# Nanobody design against a DUF4410 domain-containing protein

The target is a DUF4410 domain-containing protein from Gammaproteobacteria.

Target sequence: MKRSFGLITLLSLFMLAGCATTPADVAGAGTQLETRQIQTREYDTLDKAMTMRSVIATLQDLGFTIDQADAELGTVTATRLHEYTMRMTVTVVQKEGRRISVRANARVGENSVTDANTYQDFFVVLDKAMFLTLHKVD

Starting nanobody, numbered sequentially along the chain: QVQLVESGGGLVRTGGSLRLSCAASGSTLGNNNVKWYRQAPGLQREWIATIFPRFKNDYASSVEGRFTGSRENEETVYLYLNNLEPEDTAVYYCEVFDRETFGNYWGQGTQVTVSS

Predicted complex (target, then binder):
Amino acid sequence: MKRSFGLITLLSLFMLAGCATTPADVAGAGTQLETRQIQTREYDTLDKAMTMRSVIATLQDLGFTIDQADAELGTVTATRLHEYTMRMTVTVVQKEGRRISVRANARVGENSVTDANTYQDFFVVLDKAMFLTLHKVD
Amino acid sequence: QVQLVESGGGLVRTGGSLRLSCAASGSTLGNNNVKWYRQAPGLQREWIATIFPRFKNDYASSVEGRFTGSRENEETVYLYLNNLEPEDTAVYYCEVFDRETFGNYWGQGTQVTVSS
């Protein structure tokens, strides 16, 4: 009378395997949402040229060299060299209601950067530069 | 308009050292990054270093470990050339992207000649 014991053990192992697929899907979705949310900041200003100068200063302080800046288009492209090359494109767009939007896109090779810390590091420095500029007599 | 001036070039024997400088005439470098290039006769201009105010410097593999950049202040950047070899013979240029004008500016260059 030992046939029932082996069947119960197999069911327990099967149930444990079924839990692994659900947490991975939820974690993946949260990561993508976090990345999109941190790629854009808005500032209460009409001064696009000042905003672009702050973006350029921020990139240079983070170890980027500027490849191109176009004040009319509101675009800045920059490259940082280390063991690998990171390219960043920053777009500055004037919006309605006295606001300017800054969007950053970083790439390593052909892959878009999805690491939240990369964008957070950029915007932390940019926010400080924007605050000092908007509150200083220069 | 920013005018850059390189200086410190000269003739040196293999294994010798030189100190190059890059300064803005009638202005400052500010917190702008300074890039160093060189051009040997008959070759294309080669990037060799980028000197940052608040980030570690970048170097081309051809000069890493031998060349060291420093920024003394907002007015002058130095490039120390050590253990020089004949293949380091070139005109050395500095370049600045100026965040105020959105423009690139170059110096006229300084000649470095390394003899055997």
């Amino acid at each position: 009378m030992k046939r029932s014991f082996g069947l119960i053990t197999l069911l327990s192992l099967f149930m444990l395997a079924g839990c692994a697929t659900t947490p991975a899907d939820v974690a993946g979705a949260g990561t993508q949402l976090e990345t999109r949310q941190i790629q854009t900041r808005e500032y209460d200003t009409l001064d696009k040229a000042m905003t672009m100068r702050s973006v350029i200063a921020t990139l240079q302080d983070l170890g980027f060299t500027i490849d191109q800046a176009d004040a009319e288009l509101g675009t800045v492209t920059a490259t940082r060299l280390h063991e690998y090359t990171m390219r960043m494109t920053v777009t500055v767009v004037q919006k309605e209601g006295r606001r300017i939007s800054v969007r950053a896109n970083a790439r390593v090779g052909e892959n878009s950067v999805t690491d939240a810390n990369t964008y957070q590091d950029f915007f932390v420095v940019l926010d400080k530069a924007m605050f000092l500029t908007l509150h200083k007599v220069d | 308009q920013v005018q850059l001036v390189e200086s410190g070039g000269g003739l040196v024997r293999t294994g010798g050292s030189l100190r190059l400088s890059c300064a803005a005439s009638g202005s400052t470098l500010g917190n702008n990054n300074v890039k160093w290039y060189r051009q040997a006769p008959g070759l294309q201009r080669e990037w060799i270093a980028t000197i940052f105010p608040r980030f570690k410097n970048d170097y081309a593999s051809s000069v890493e470990g031998r060349f060291t950049g420093s920024r003394e202040n907002e007015e002058t950047v130095y490039l120390y050339l050590n253990n020089l070899e004949p293949e380091d013979t070139a005109v050395y240029y500095c370049e600045v992207f100026d965040r105020e004008t959105f423009g690139n500016y170059w110096g006229q260059g300084t000649q470095v000649t390394v003899s055997s």

Every structure and binding outcome described here comes from computational prediction, and none has been measured.

## Around target Gln60 and Asp61

As a variant of the reference (the best design so far, here the starting nanobody), Arg54→Ser is predicted to be a much weaker binder. Arg54, in CDR2, forms a salt bridge with Asp61 on a target helix. Serine is short and uncharged, and the variant cannot be placed reliably on the target. Loss of the charge pair is the plausible cause, and Arg54 stays.

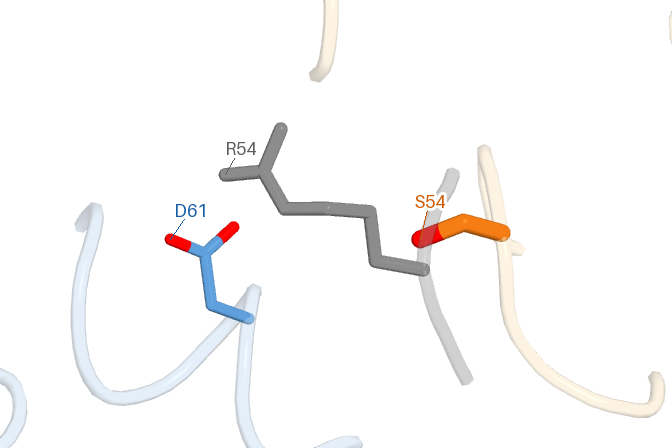
Arg54→Ser beside target Asp61, with the old side chain in gray, the new one in orange and the target residue in blue. In every panel, a dashed line is a polar contact in that particular model; the text counts only contacts that most of the models share.

Within the binder, the Asn33→Gln substitution in CDR1 greatly increases predicted affinity. Asn33 rests against target Gln60 and hydrogen-bonds to the backbone of target Phe64. Gln33 instead hydrogen-bonds to target Gln60 and the backbone of target Ile66, while lying against Thr65 and Ile66 of that strand. The extra methylene seems to let the amide bridge helix and strand.

Elsewhere, binder Phe52 gains contact with target Phe64, and the backbones of binder Arg99 and Glu100 gain hydrogen bonds to target Arg53. The Gln33 design becomes the reference.

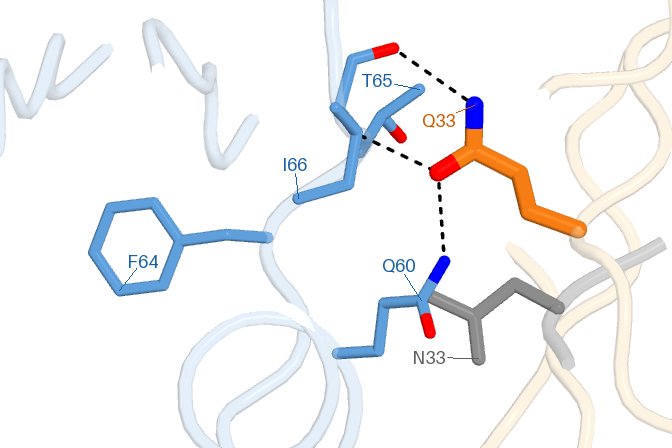
Asn33→Gln with target Gln60, Phe64, Thr65 and Ile66.

The next trial pairs Phe52→Ile with Phe55→Leu in CDR2, and the modelled binding is looser than that of the reference. Phe52 spans target Gln60, Gly63, Phe64 and Thr65, of which isoleucine keeps only Thr65. Phe55 covers target Leu62, Gly63 and His82, whereas leucine meets target Asp61.

Binder Lys35 also trades its contact with target Thr65 for a hydrogen bond to the target's Ile66 backbone, and binder Asp58 reaches target Leu81. Uncovering the target loop at Gly63 may explain the decline, though the trial cannot assign it to either substitution. Neither is kept.

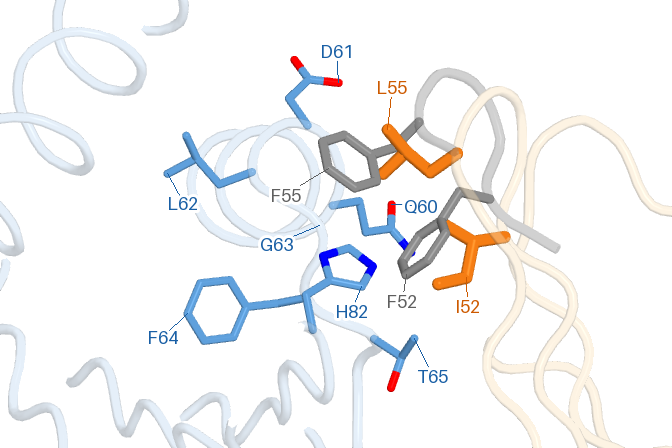
Phe52→Ile and Phe55→Leu with target Gln60 through Thr65 and His82.

The expected effect of Arg54→Gln in CDR2 together with Phe97→His in CDR3 is that binding gets much weaker. Glutamine lacks the charge that pairs with target Asp61. Histidine puts a smaller, more polar ring where Phe97 meets the nonpolar target residues Ile56, Ile66 and Ala69. No dependable bound arrangement emerges, and either substitution or both could be responsible. The reference is unchanged.

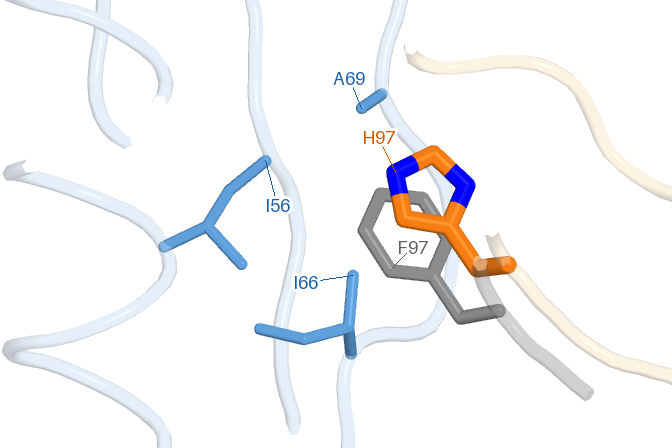
Phe97→His with target Ile56, Ile66 and Ala69.

As a variant of the reference, Arg54→Phe is a weaker binder in the predictions. The salt bridge to target Asp61 disappears, and the ring finds no lasting contact to replace it. Taken with the serine and glutamine variants, this suggests that the position needs a positive charge, for which neither bulk nor neutral polarity compensates. Arg54 is retained.

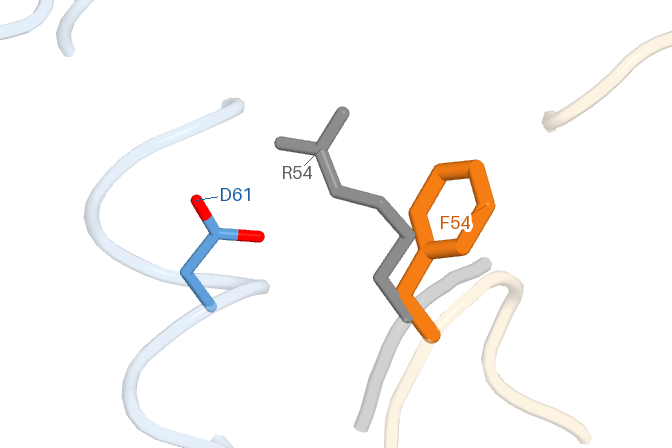
Arg54→Phe beside target Asp61.

## CDR3 and the surface around target Ile56

Within the binder, the Phe102→Arg substitution sharply decreases computed affinity. Phe102, in CDR3, lies across Ala49, Met52, Arg53 and Ile56 of the target helix and reaches target Ala69 and Ala71. With arginine, the prediction settles on no convincing complex. A positive charge probably suits this largely hydrophobic patch poorly, especially next to the target's own Arg53. The substitution is dropped.

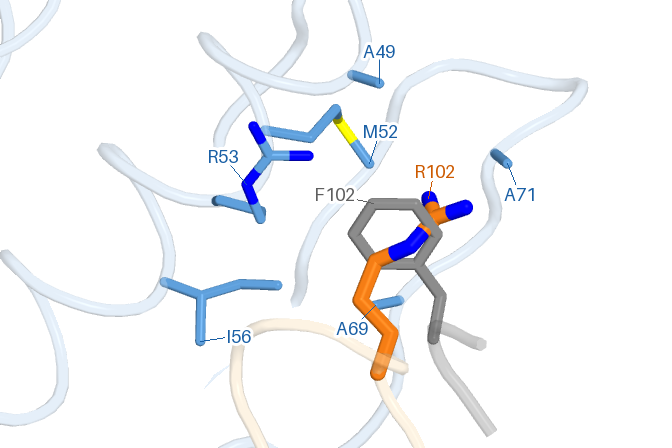
Phe102→Arg with target Ala49, Met52, Arg53, Ile56, Ala69 and Ala71.

The predicted effect of Phe97→Trp is that binding gets far weaker. Phe97 sits against Ile56 on the target helix and Ile66 and Ala69 on the target strand. Tryptophan is also aromatic, but it is larger and carries a polar NH, so it may not fit the same space. The variant has no trustworthy placement, so there are no new contacts to confirm this. Phe97 stays.

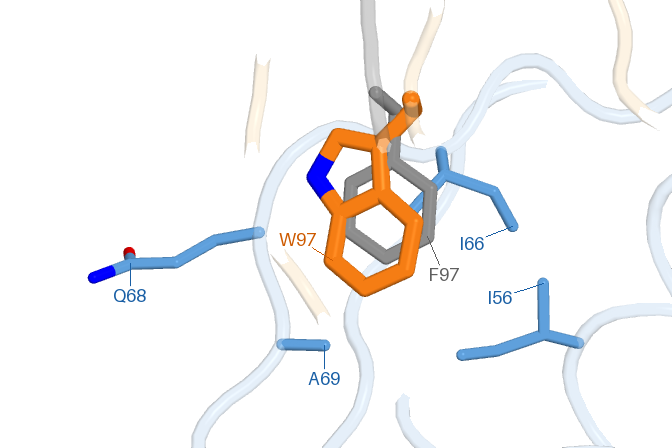
Phe97→Trp with target Ile56, Ile66, Gln68 and Ala69.

With Phe102→Leu and Asn104→Gly, both in CDR3, the nanobody is expected to bind much more loosely than the reference. Leucine keeps target Ala69 and Ala71 but loses the helix contacts of the phenyl ring. Asn104 only grazes target Ile66, Asp67 and Gln68, and glycine makes no consistent contact.

The disturbance extends to binder Gln33, which loses its hydrogen bonds and its contact with target Ile66, and now simply leans on target Gln60. Binder Lys56 picks up target His82. The lost helix packing and hydrogen bonds could both matter, but the effects of the two substitutions cannot be separated. Neither is carried forward.

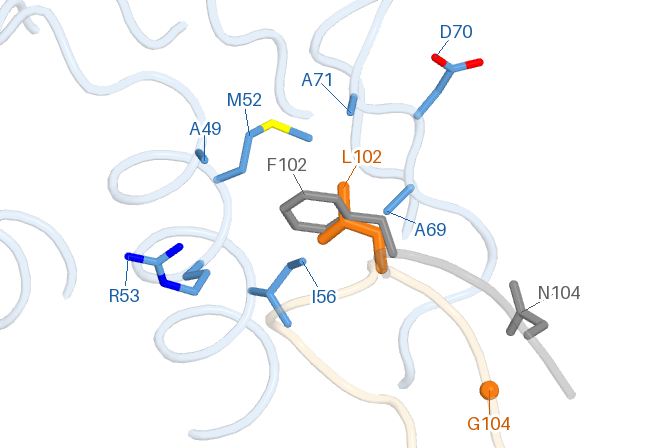
Phe102→Leu and Asn104→Gly with target Ala49, Met52, Arg53, Ile56 and Ala69 through Ala71.

As a variant of the reference, Phe102→Ile is modelled as a much weaker binder. Isoleucine holds target Met52, Arg53 and Ile56 but gives up Ala49, Ala69 and Ala71. The backbones of binder Arg99 and Glu100 also lose their hydrogen bonds to target Arg53. New contacts from binder Asp58 to target Leu81 and from binder Arg99 to target Gln60 do not make up the difference.

Hydrophobicity alone appears insufficient here: isoleucine and leucine each cover one side of a patch that the flat ring spans. The reference keeps Phe102.

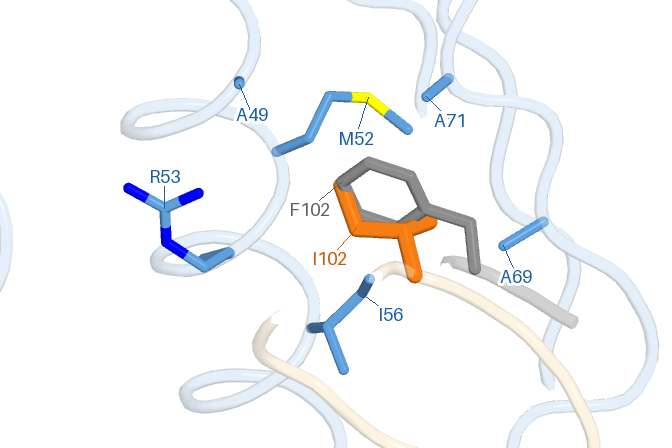
Phe102→Ile with target Ala49, Met52, Arg53, Ile56, Ala69 and Ala71.

Within the binder, the Arg99→Gln substitution in CDR3 leaves predicted affinity about the same. Glutamine preserves the hydrogen bond from its own backbone to target Arg53 and the contact with target Ile56. It loses arginine's contact with target Ala57 and hydrogen bond to target Gln60.

The binder regroups around target Gln60: the backbones of Asn31 and Gln33 now bond to it, the earlier Gln33 bond goes, and Pro53 comes into contact. These exchanges may roughly cancel. With no clear gain, Arg99 remains.

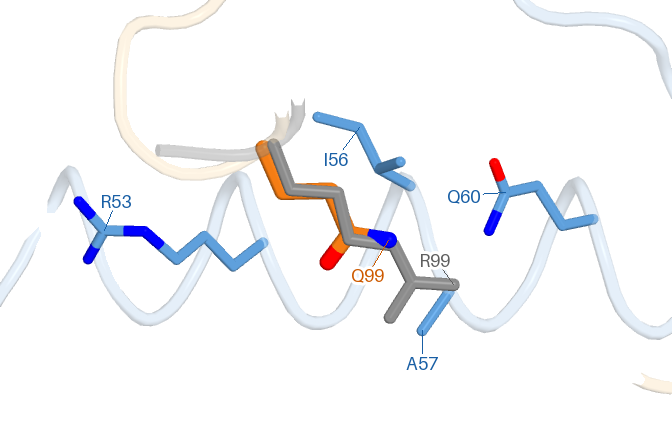
Arg99→Gln with target Arg53, Ile56, Ala57 and Gln60.

## The target's Gly63 loop and adjoining helix

With Phe52→His in CDR2, the computed binding is looser than that of the reference. Phenylalanine lies against target Gln60, Gly63, Phe64 and Thr65, while histidine only brushes Gly63 through Thr65. Binder Asp58 gains contact with target Leu81, but the smaller, more polar ring seems to cover the loop too poorly for this to compensate. Histidine is not adopted.

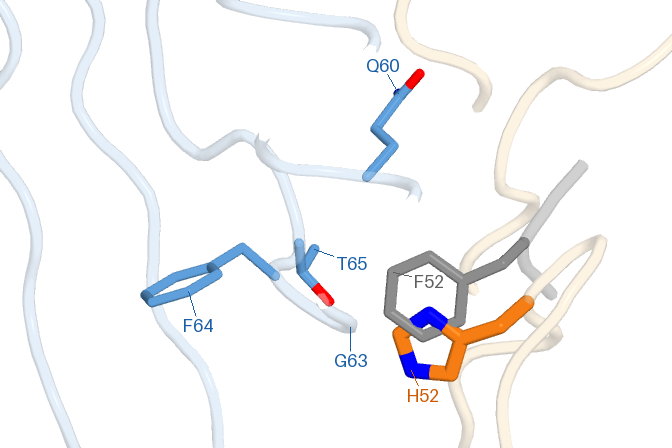
Phe52→His with target Gln60, Gly63, Phe64 and Thr65.

The expected effect of Asp58→Tyr in CDR2 is that binding gets stronger. Asp58 makes only glancing contact with target Leu81 and His82. Tyrosine rests on target Gly63 and hydrogen-bonds to its backbone, although binder Phe55 loses touch with target His82.

Glycine leaves its backbone accessible, which plausibly suits a long, flat side chain tipped with a hydroxyl. Tyr58 joins Gln33 in the reference.

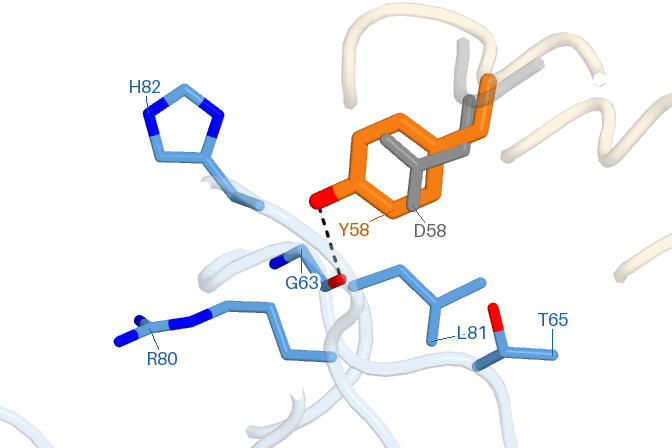
Asp58→Tyr with target Gly63, Thr65, Arg80, Leu81 and His82.

As a variant of this reference, Phe52→Arg is predicted to be a far weaker binder. Arginine hydrogen-bonds to the backbone of target Gly63 but gives up the ring's packing across the loop and its neighbours. Binder Phe55 shifts from target Leu62 and Gly63 to target Asp61. Binder Gln33 no longer lies against target Ile66, though binder Lys35 gains a bond to that residue's backbone.

The new hydrogen bonds apparently cannot replace close nonpolar coverage of the loop. The substitution is discarded.

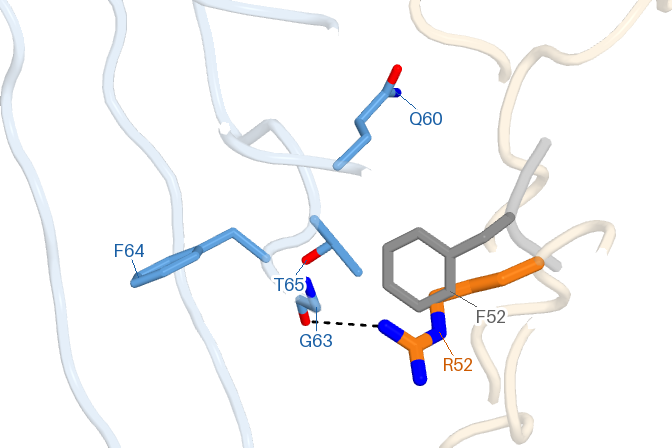
Phe52→Arg with target Gln60, Gly63, Phe64 and Thr65.

Within the binder's CDR3, Glu100→Lys combined with Phe102→Leu greatly decreases modelled affinity. Glu100 holds target Arg53 through a salt bridge and a hydrogen bond from its own backbone. Lysine reverses the charge and makes no stable contact, and leucine again reaches only target Ala69 and Ala71.

Binder Arg99 also loses its backbone bond to target Arg53, while binder Asn104 gains a bond to the backbone of target Asp67. CDR3 seems to let go of the helix, but the share due to each substitution is unknown. Neither is kept.

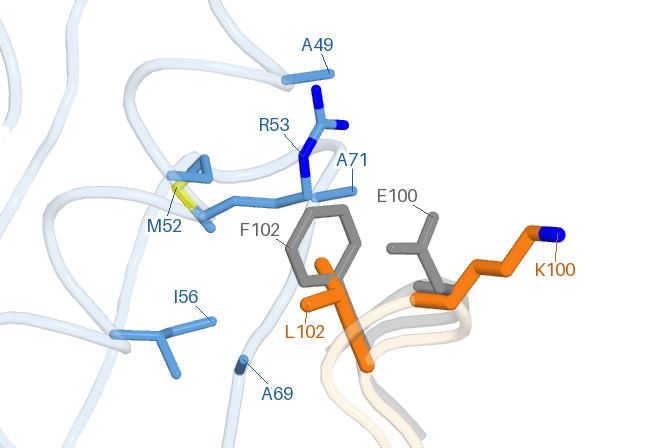
Glu100→Lys and Phe102→Leu with target Ala49, Met52, Arg53, Ile56, Ala69 and Ala71.

With Phe52→Leu and Phe55→Tyr in CDR2, the nanobody is predicted to bind more tightly than the reference. Leu52 gives up target Gln60 and Thr65 but retains Gly63 and Phe64. Tyr55 covers target Leu62 and Gly63 as phenylalanine does, and binder Tyr58 gains contact with target Leu81.

Unlike isoleucine, histidine or arginine at binder position 52, leucine stays packed against the loop, which may be why it is tolerated. The added Tyr58 contact could contribute, but the contacts do not fully explain the gain, and neither substitution is tested alone. Both enter the reference.

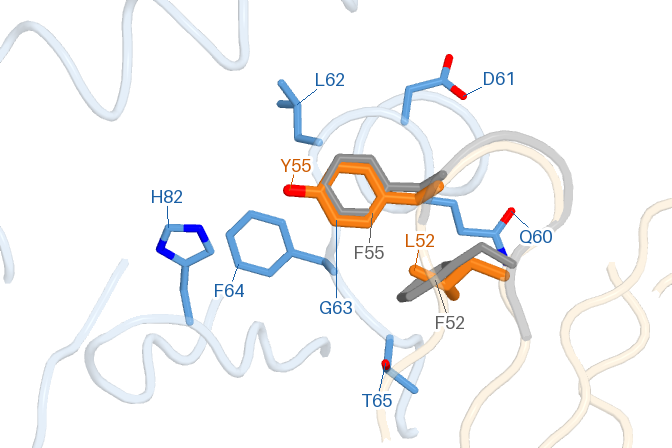
Phe52→Leu and Phe55→Tyr with target Gln60 through Thr65 and His82.

## The whole interface

The best design overall carries Asn33→Gln, Phe52→Leu, Phe55→Tyr and Asp58→Tyr. Its interface is modelled with confidence, and it is predicted to bind far better than the starting nanobody.

Final sequence: QVQLVESGGGLVRTGGSLRLSCAASGSTLGNNQVKWYRQAPGLQREWIATILPRYKNYYASSVEGRFTGSRENEETVYLYLNNLEPEDTAVYYCEVFDRETFGNYWGQGTQVTVSS

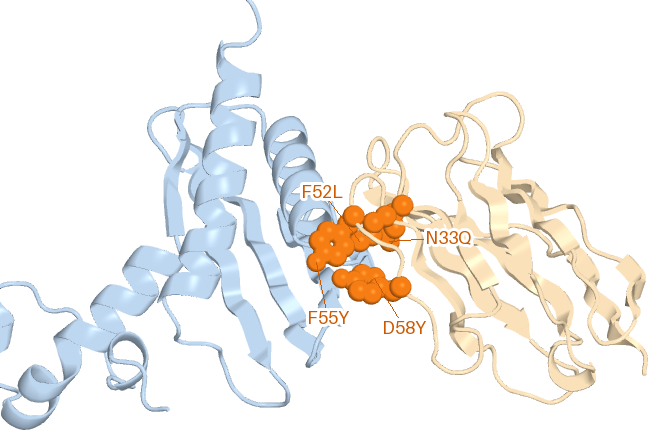
The final complex, with the target in pale blue, the binder in pale orange and the side chains that differ from the start as orange spheres.

On the hydrophobic surface around target Ile56 and Ala69, the predictions favor phenylalanine at binder positions 97 and 102, where each ring spans helix and strand. They also favor complementary charges along the helix: binder Arg54 against target Asp61 and, on less direct evidence, binder Glu100 against target Arg53. Binder position 99 accepts arginine or glutamine, perhaps because its backbone makes the lasting contact.

At binder position 33, the predictions prefer glutamine, whose amide links target Gln60 to the target's Ile66 backbone. Over the target's Gly63 loop they favor close packing, supplied by binder Leu52 and Tyr55 as a pair and by Tyr58, which adds a hydrogen bond to the loop backbone.

The predictions argue against removing the binder's charge at 54, placing histidine or arginine at 52, enlarging the ring at 97, or using an aliphatic or charged side chain at 102. They also disfavor combinations that uncover the Gly63 loop or draw CDR3 away from the target helix, even when new contacts appear elsewhere.